# Side-chain replacements in a minibinder against a RidA family protein

The target was a RidA family protein from Paraburkholderia.

Target sequence: MSFQRIDTPTQSNFPISNAVRAGKHIYTSQVPRDLTTGLILSDADMTTQARQAFSNLRTALEAAGGTLSDVVQLTIYLTDPDDFAAMNEVYGELFEYPYPNRATVVVKALLVPGMHIELVAQAVIEG

Starting binder: SRDERQLRALIDMHNRAEAAAIEFLIEYLKTGSQEALAQVERLRARYKDLFKRVVRKVEEMAQ

The predicted pose of the binder on its target:
Amino acid sequence: MSFQRIDTPTQSNFPISNAVRAGKHIYTSQVPRDLTTGLILSDADMTTQARQAFSNLRTALEAAGGTLSDVVQLTIYLTDPDDFAAMNEVYGELFEYPYPNRATVVVKALLVPGMHIELVAQAVIEG
Amino acid sequence: SRDERQLRALIDMHNRAEAAAIEFLIEYLKTGSQEALAQVERLRARYKDLFKRVVRKVEEMAQ
């Protein structure tokens, strides 16, 4: 196997791993899913969705043995440019120098109606 | 337990409505169909209601 599935608190019933490890490299995507119910917070405001998505990222990295400071690359998908400021405030509360590589993009849609943010991240954990 | 089965049933109902809404969203994005968009809106209202019912059930079970 060229990678291993990381056991995170919420696993998909679809053919998708929440996070995987390939050597030192962690690959993960996160949505604003409430970890108690397993449901996406699609009716919540951007600050709430962003906090949940970043909290889920932290949780996945902790399951891999790391922290948010191990993120080297982050892509942030938004559906509404008006959400950028609120998202960026949450990001600034959670990340410090040295900052990860980052792209932020506004897309036509994320495929869950009402979901306003999705994260894709790569981390390096020396193990 | 009966509470665990009821909670699972509510989550399954939510997830079925959400999955259907995703399919109509894809159709809308491909075609611009206003009928598909109306289905997205209707199904989103349904799974938002089911979300609230799930939260209420979890809270009741914690008492």
């Amino acid at each position: 196997m060229s990678f291993q599935r990381i056991d995170t608190p919420t696993q998909s019933n679809f053919p998708i791993s929440n996070a995987v490890r390939a050597g030192k490299h962690i690959y993960t995507s996160q949505v604003p899913r409430d970890l108690t119910t397993g449901l996406i917070l699609s009716d919540a405001d951007m600050t709430t969705q962003a906090r949940q998505a970043f909290s889920n990222l932290r949780t996945a990295l902790e399951a891999a043995g790391g922290t948010l400071s191990d993120v080297v690359q982050l892509t942030i998908y938004l559906t509404d440019p008006d959400d950028f400021a609120a998202m960026n405030e949450v990001y600034g509360e959670l990340f410090e120098y040295p900052y990860p590589n980052r792209a932020t993009v506004v897309v036509k849609a994320l495929l869950v109606p009402g979901m306003h943010i999705e994260l894709v991240a790569q981390a390096v954990i020396e193990g | 337990s009966r509470d665990e089965r009821q909670l699972r049933a509510l989550i399954d109902m939510h997830n079925r409505a959400e999955a259907a809404a995703i399919e109509f969203l894809i159709e809308y994005l491909k075609t611009g169909s206003q009928e598909a968009l109306a289905q997205v809106e209707r199904l989103r209202a349904r799974y938002k209601d089911l979300f609230k019912r799930v939260v209420r059930k979890v809270e009741e079970m914690a008492q």

All structures and binding changes described here were computed, and none was confirmed by measurement.

## I11L and K48N

Adding I11L and K48N to the starting binder, the first template, was predicted to leave binding about the same. On helix 1, Leu11 packed against target Leu39, which Ile11 had only grazed. On helix 2, Asn48 still touched target Asp43 but lacked the salt bridge of Lys48. The two changes may have been minor or offsetting.

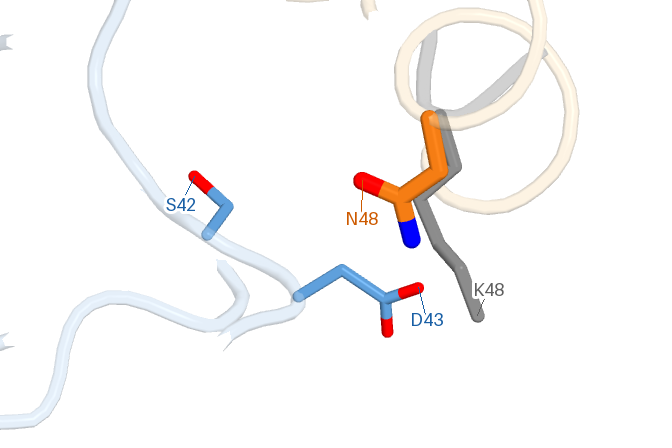
K48N beside target Ser42 and Asp43, with the old side chain gray, the new one orange and target residues blue. Here and below, any dashes link polar atoms that lie close in one sampled model; the text goes by what most predictions agree on, which may be fewer bonds.

## I11L and R44M

Mutant I11L/R44M showed greatly diminished predicted binding, and no reliable complex emerged. In the template, Arg44 on helix 2 hydrogen-bonded to the backbone of target Ser42 and lay against Pro113. Since I11L had been tolerated before, methionine, with neither charge nor a side-chain donor, was the likelier cause.

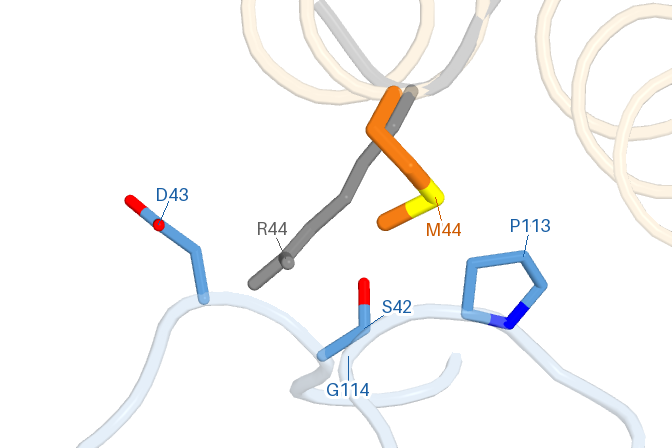
R44M, overlaid on the template's pose, near target Ser42, Asp43, Pro113 and Gly114.

## I22F

The model indicated that I22F weakened the interface. Ile22 on helix 1 touched target Leu111 and Val112, whereas Phe22 reached only Leu111. Binder Leu25 also lost target Leu111, and binder Leu29 lost Ala109, suggesting that the ring disturbed its neighbors' fit.

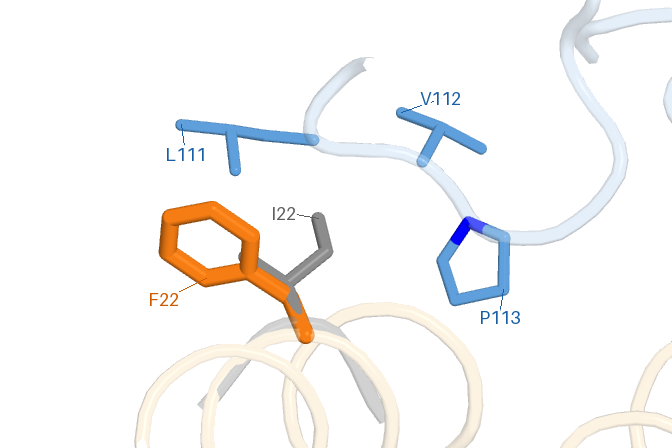
I22F beside target Leu111, Val112 and Pro113.

## H14L and K48N

The H14L/K48N mutant looked like a long step backward in the prediction, which gave no dependable binding mode. His14 on helix 1 had rested on target Leu39. The earlier tolerance of K48N pointed toward Leu14, perhaps a poor substitute for a flat, polar ring.

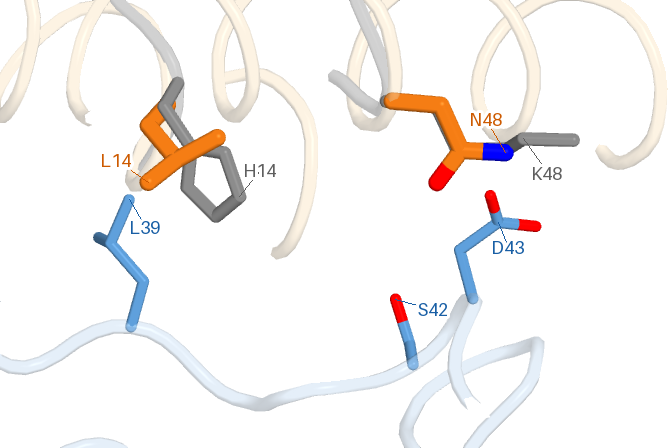
H14L and K48N, overlaid on the template's pose, near target Leu39, Ser42 and Asp43.

## L25Y

Adding L25Y was expected to make binding tighter, and this mutant became the template. Tyr25 on helix 1 kept leucine's contacts with target Leu111 and Pro113 and extended to Ala109. Its broader coverage of this nonpolar loop apparently outweighed two lost contacts, binder Glu18 with target Val112 and binder Leu29 with target Lys108.

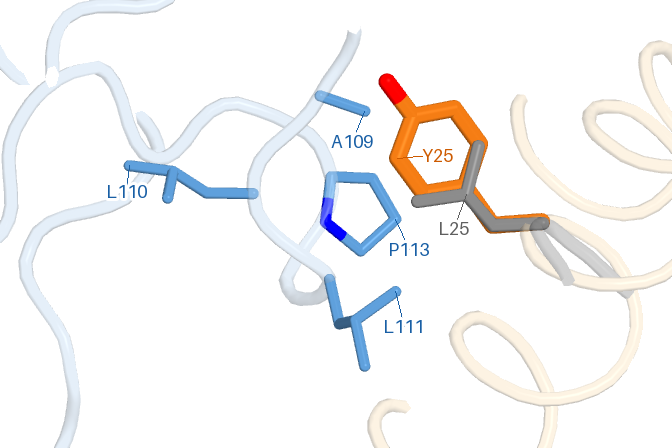
L25Y beside target Ala109, Leu110, Leu111 and Pro113.

## H14Y and Q34K

For mutant H14Y/Q34K, computed binding was diminished. Tyr14 retained the packing on target Leu39 and added a hydrogen bond to the Ile40 backbone, while binder position 34 on helix 2 had no stable target contact with either residue. These contacts did not explain the decline.

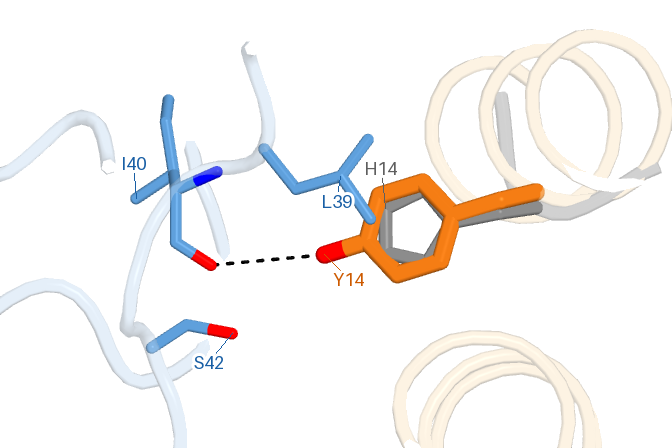
H14Y beside target Leu39, Ile40 and Ser42.

## R44H and K48H

According to the model, R44H with K48H weakened the interface. In this template both Arg44 and Lys48 formed salt bridges with target Asp43. The histidines hydrogen-bonded to it instead, and position 44 lost target Ser42 and Pro113. Shorter, largely neutral side chains may have served this region less well.

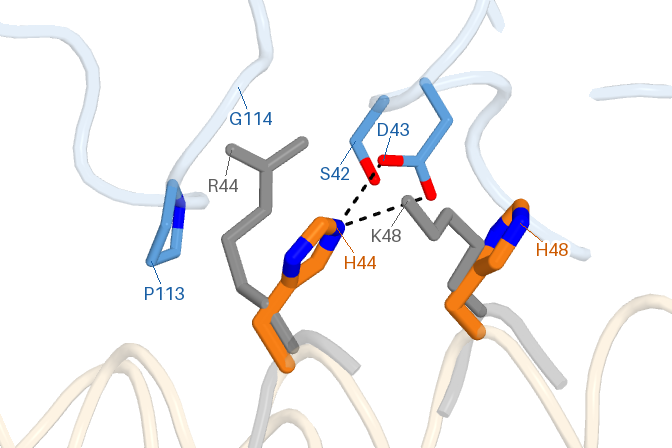
R44H and K48H near target Ser42, Asp43, Pro113 and Gly114.

## H14F and F51I

The H14F/F51I mutant was a major setback in the prediction, with no convincing placement on the target. His14 and Phe51, on helix 2, had both packed against target Leu39, and Phe51 also covered Leu41. Losing either the polarity of the first or the broad ring of the second could have been responsible.

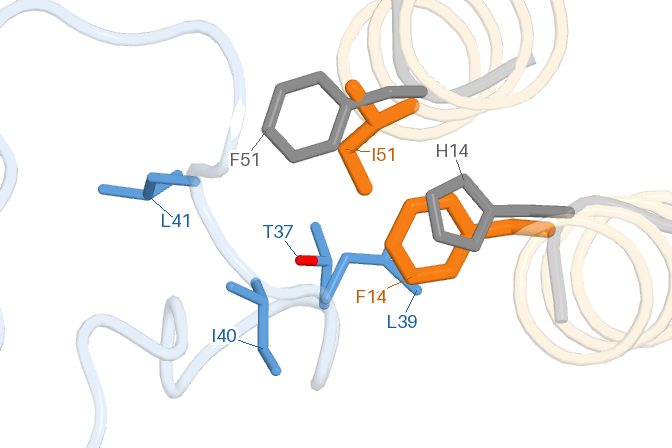
H14F and F51I, overlaid on the template's pose, near target Thr37, Leu39, Ile40 and Leu41.

## R44E and F51Y

Introducing R44E and F51Y was predicted to make binding much weaker. Tyr51 kept target Leu39 and Leu41 and gained a hydrogen bond to Asp34. Glu44 still touched target Pro113 but lost the bonds to Ser42 and Asp43. Repulsion from Asp43 was a plausible cause, although neither replacement was tested alone.

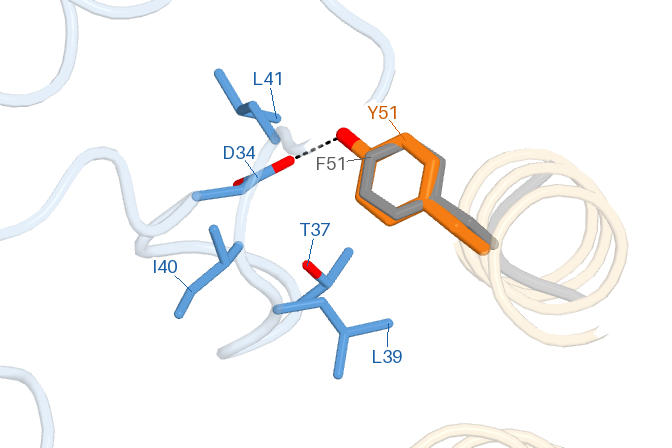
F51Y beside target Asp34, Thr37, Leu39, Ile40 and Leu41.

## V40M and V55A

Mutant V40M/V55A showed enhanced predicted binding and became the template. On helix 2, Met40 packed on target Pro113 as valine had, while Ala55 gave up a marginal contact with target Thr37. Flexible methionine may have fitted the proline ring more closely, but the contacts did not establish which replacement helped.

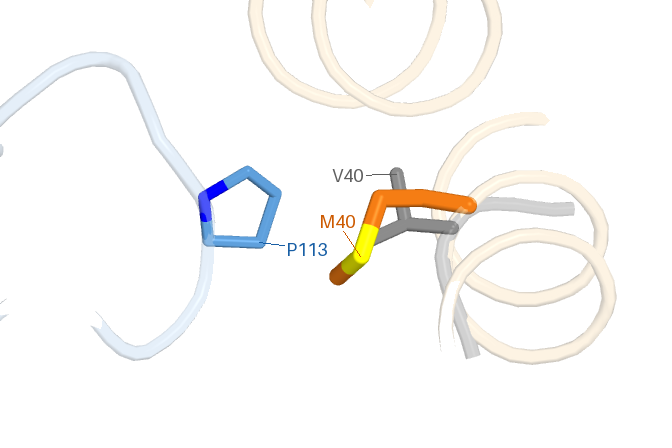
V40M beside target Pro113.

## L29F

In the model, L29F weakened the interface. Leu29 on helix 1 packed on target Ala109 and made a backbone hydrogen bond with Lys108. Phe29 touched both but lacked that bond, and binder Arg44 lost its salt bridge to target Asp43. The bulkier ring may have shifted the binder, although binder Glu18 regained target Val112.

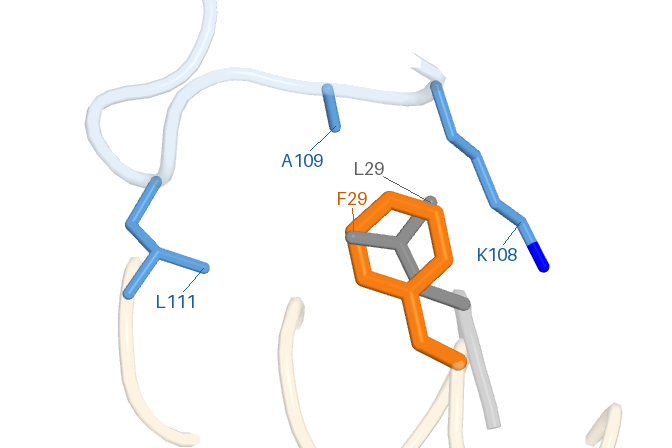
L29F beside target Lys108, Ala109 and Leu111.

## R44L

The R44L mutant looked like a large step backward in predicted binding. Leu44 preserved the packing on target Pro113 but could not bond to Ser42 or Asp43, and binder Leu29 lost its hydrogen bond to target Lys108. This single replacement suggested that nonpolar contact alone was insufficient at position 44.

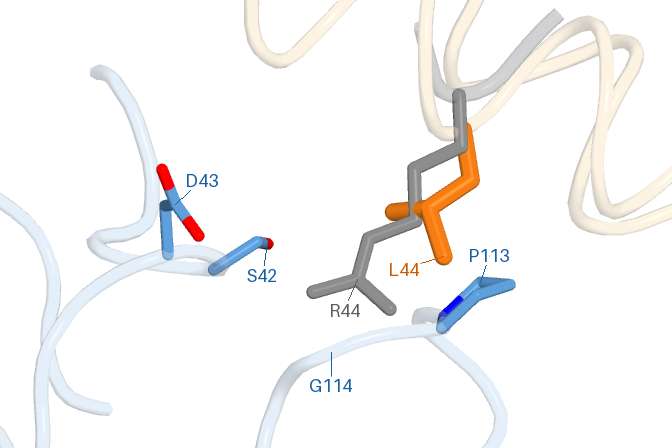
R44L near target Ser42, Asp43, Pro113 and Gly114.

## R8Q and K48T

Adding R8Q and K48T was expected to tighten binding, and both were carried into the template. Position 8 on helix 1 had no lasting target contact before or after. Thr48 touched target Asp43 without a salt bridge, and binder Arg44 lost its bonds to Ser42 and Asp43, while binder Glu18 gained contact with target Val112. The contacts did not readily explain the improvement, but showed that this template could do without those polar bonds.

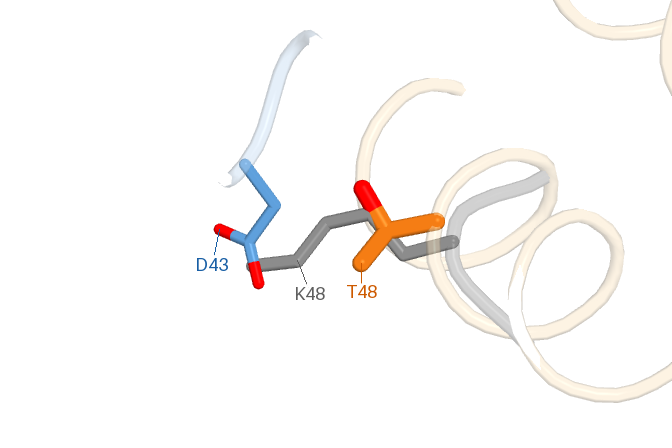
K48T beside target Asp43.

## R44H and F51H

Mutant R44H/F51H had diminished computed binding. His44 kept target Pro113, added Gly114 and hydrogen-bonded to the Ser42 backbone. His51 kept target Leu39 and Leu41 and hydrogen-bonded to Thr37 and the Ile40 backbone. Binder Lys52 also gained a salt bridge to target Asp43. However, binder Ile22 and Ile26 both lost target Leu111, and the new polar bonds apparently did not repay that loss.

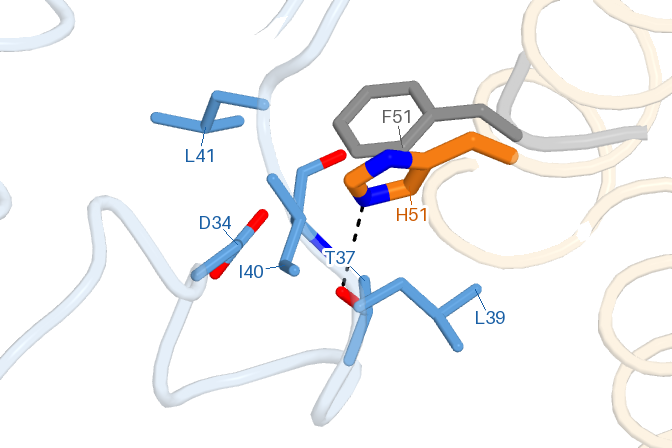
F51H beside target Asp34, Thr37, Leu39, Ile40 and Leu41.

## Y25R and R53Q

The model indicated that Y25R with R53Q left binding essentially intact, and the template was kept. Arg25 lost target Ala109 but hydrogen-bonded to the Leu110 backbone and still packed on Leu111 and Pro113, presumably through its long aliphatic stem. Binder Tyr47 gained packing on Pro113. Position 53 on helix 2 made no consistent target contact in either form.

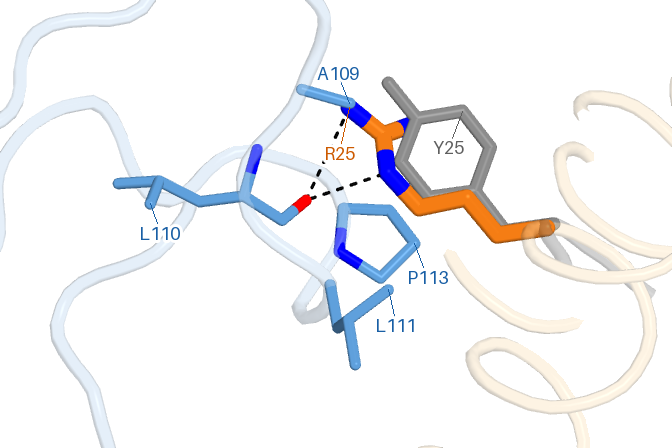
Y25R beside target Ala109, Leu110, Leu111 and Pro113.

## L29R and V54M

The L29R/V54M mutant appeared far poorer in the prediction and yielded no trustworthy complex. Leu29 had packed on target Ala109, and Val54 on helix 2 against Thr37 and Leu39. Arginine might have been repelled by target Lys108, or methionine might have crowded its site.

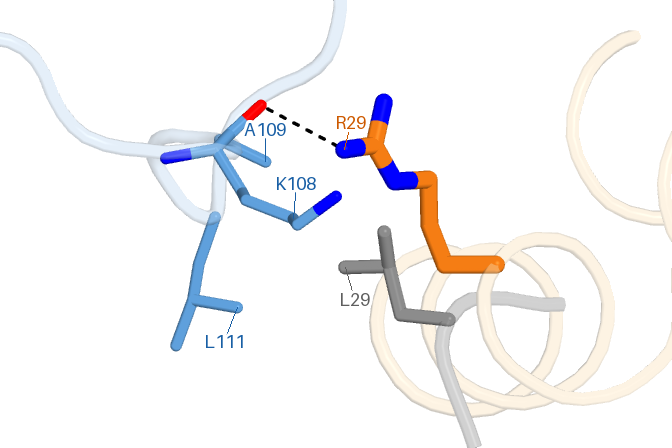
L29R, overlaid on the template's pose, near target Lys108, Ala109 and Leu111.

## Y47Q

Introducing Y47Q was predicted to make binding weaker. Tyr47 on helix 2 hydrogen-bonded to the backbone of target Pro113, whereas the shorter Gln47 merely brushed Ser42. Binder Arg44 took up bonds to that backbone and to target Asp43, and binder Thr48 also bonded to Asp43, but these apparently could not substitute for the tyrosine.

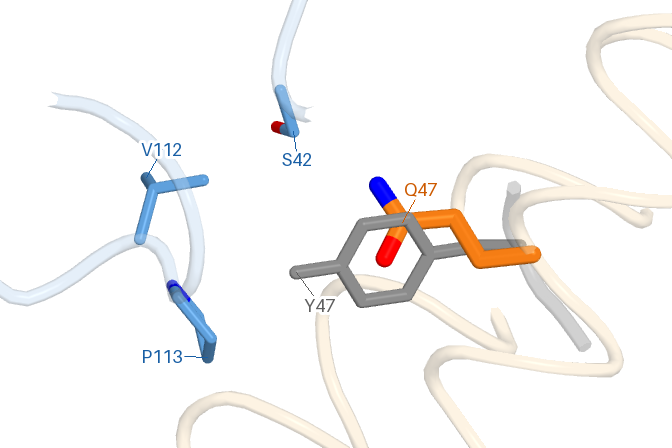
Y47Q near target Ser42, Val112 and Pro113.

## The final design and the target's preferences

The best design carried R8Q, L25Y, V40M, K48T and V55A. Its interface was modelled with confidence, and its predicted binding was far better than that of the starting binder.

Final binder: SRDERQLQALIDMHNRAEAAAIEFYIEYLKTGSQEALAQMERLRARYTDLFKRVARKVEEMAQ

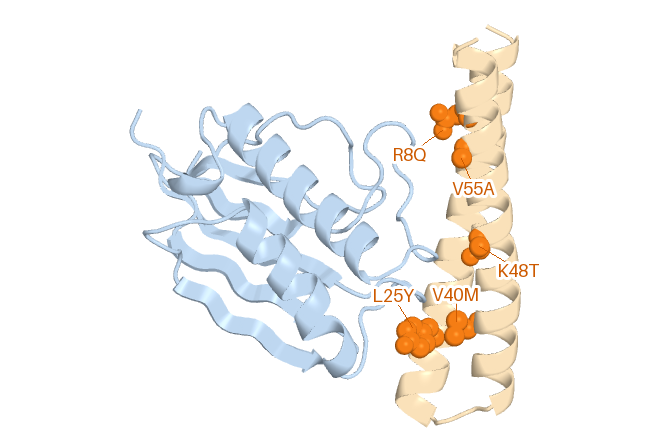
The final complex, with the target pale blue, the binder pale orange and side chains that differ from the start as orange spheres.

The predictions favored close, largely nonpolar packing on two target loops. Along target Ala109 to Pro113, they preferred isoleucine to phenylalanine at binder position 22, leucine to phenylalanine at 29, and a far-reaching side chain at 25, with tyrosine and arginine comparable. Binder Glu18, Ile26 and Met40 completed this surface, and Tyr47 supplied a hydrogen bond to the Pro113 backbone.

On target Thr37 to Leu41, the predictions favored keeping binder His14, Phe51 and Val54, although these were only ever changed alongside other positions. Near target Asp43, a small neutral residue sufficed at binder position 48, whereas every mutant lacking Arg44 fared worse. The changes to avoid, by these predictions, were nonpolar or acidic residues at 44, bulky rings at 22 and 29, loss of Tyr47, and extra polar bonds gained at the expense of packing on target Leu111.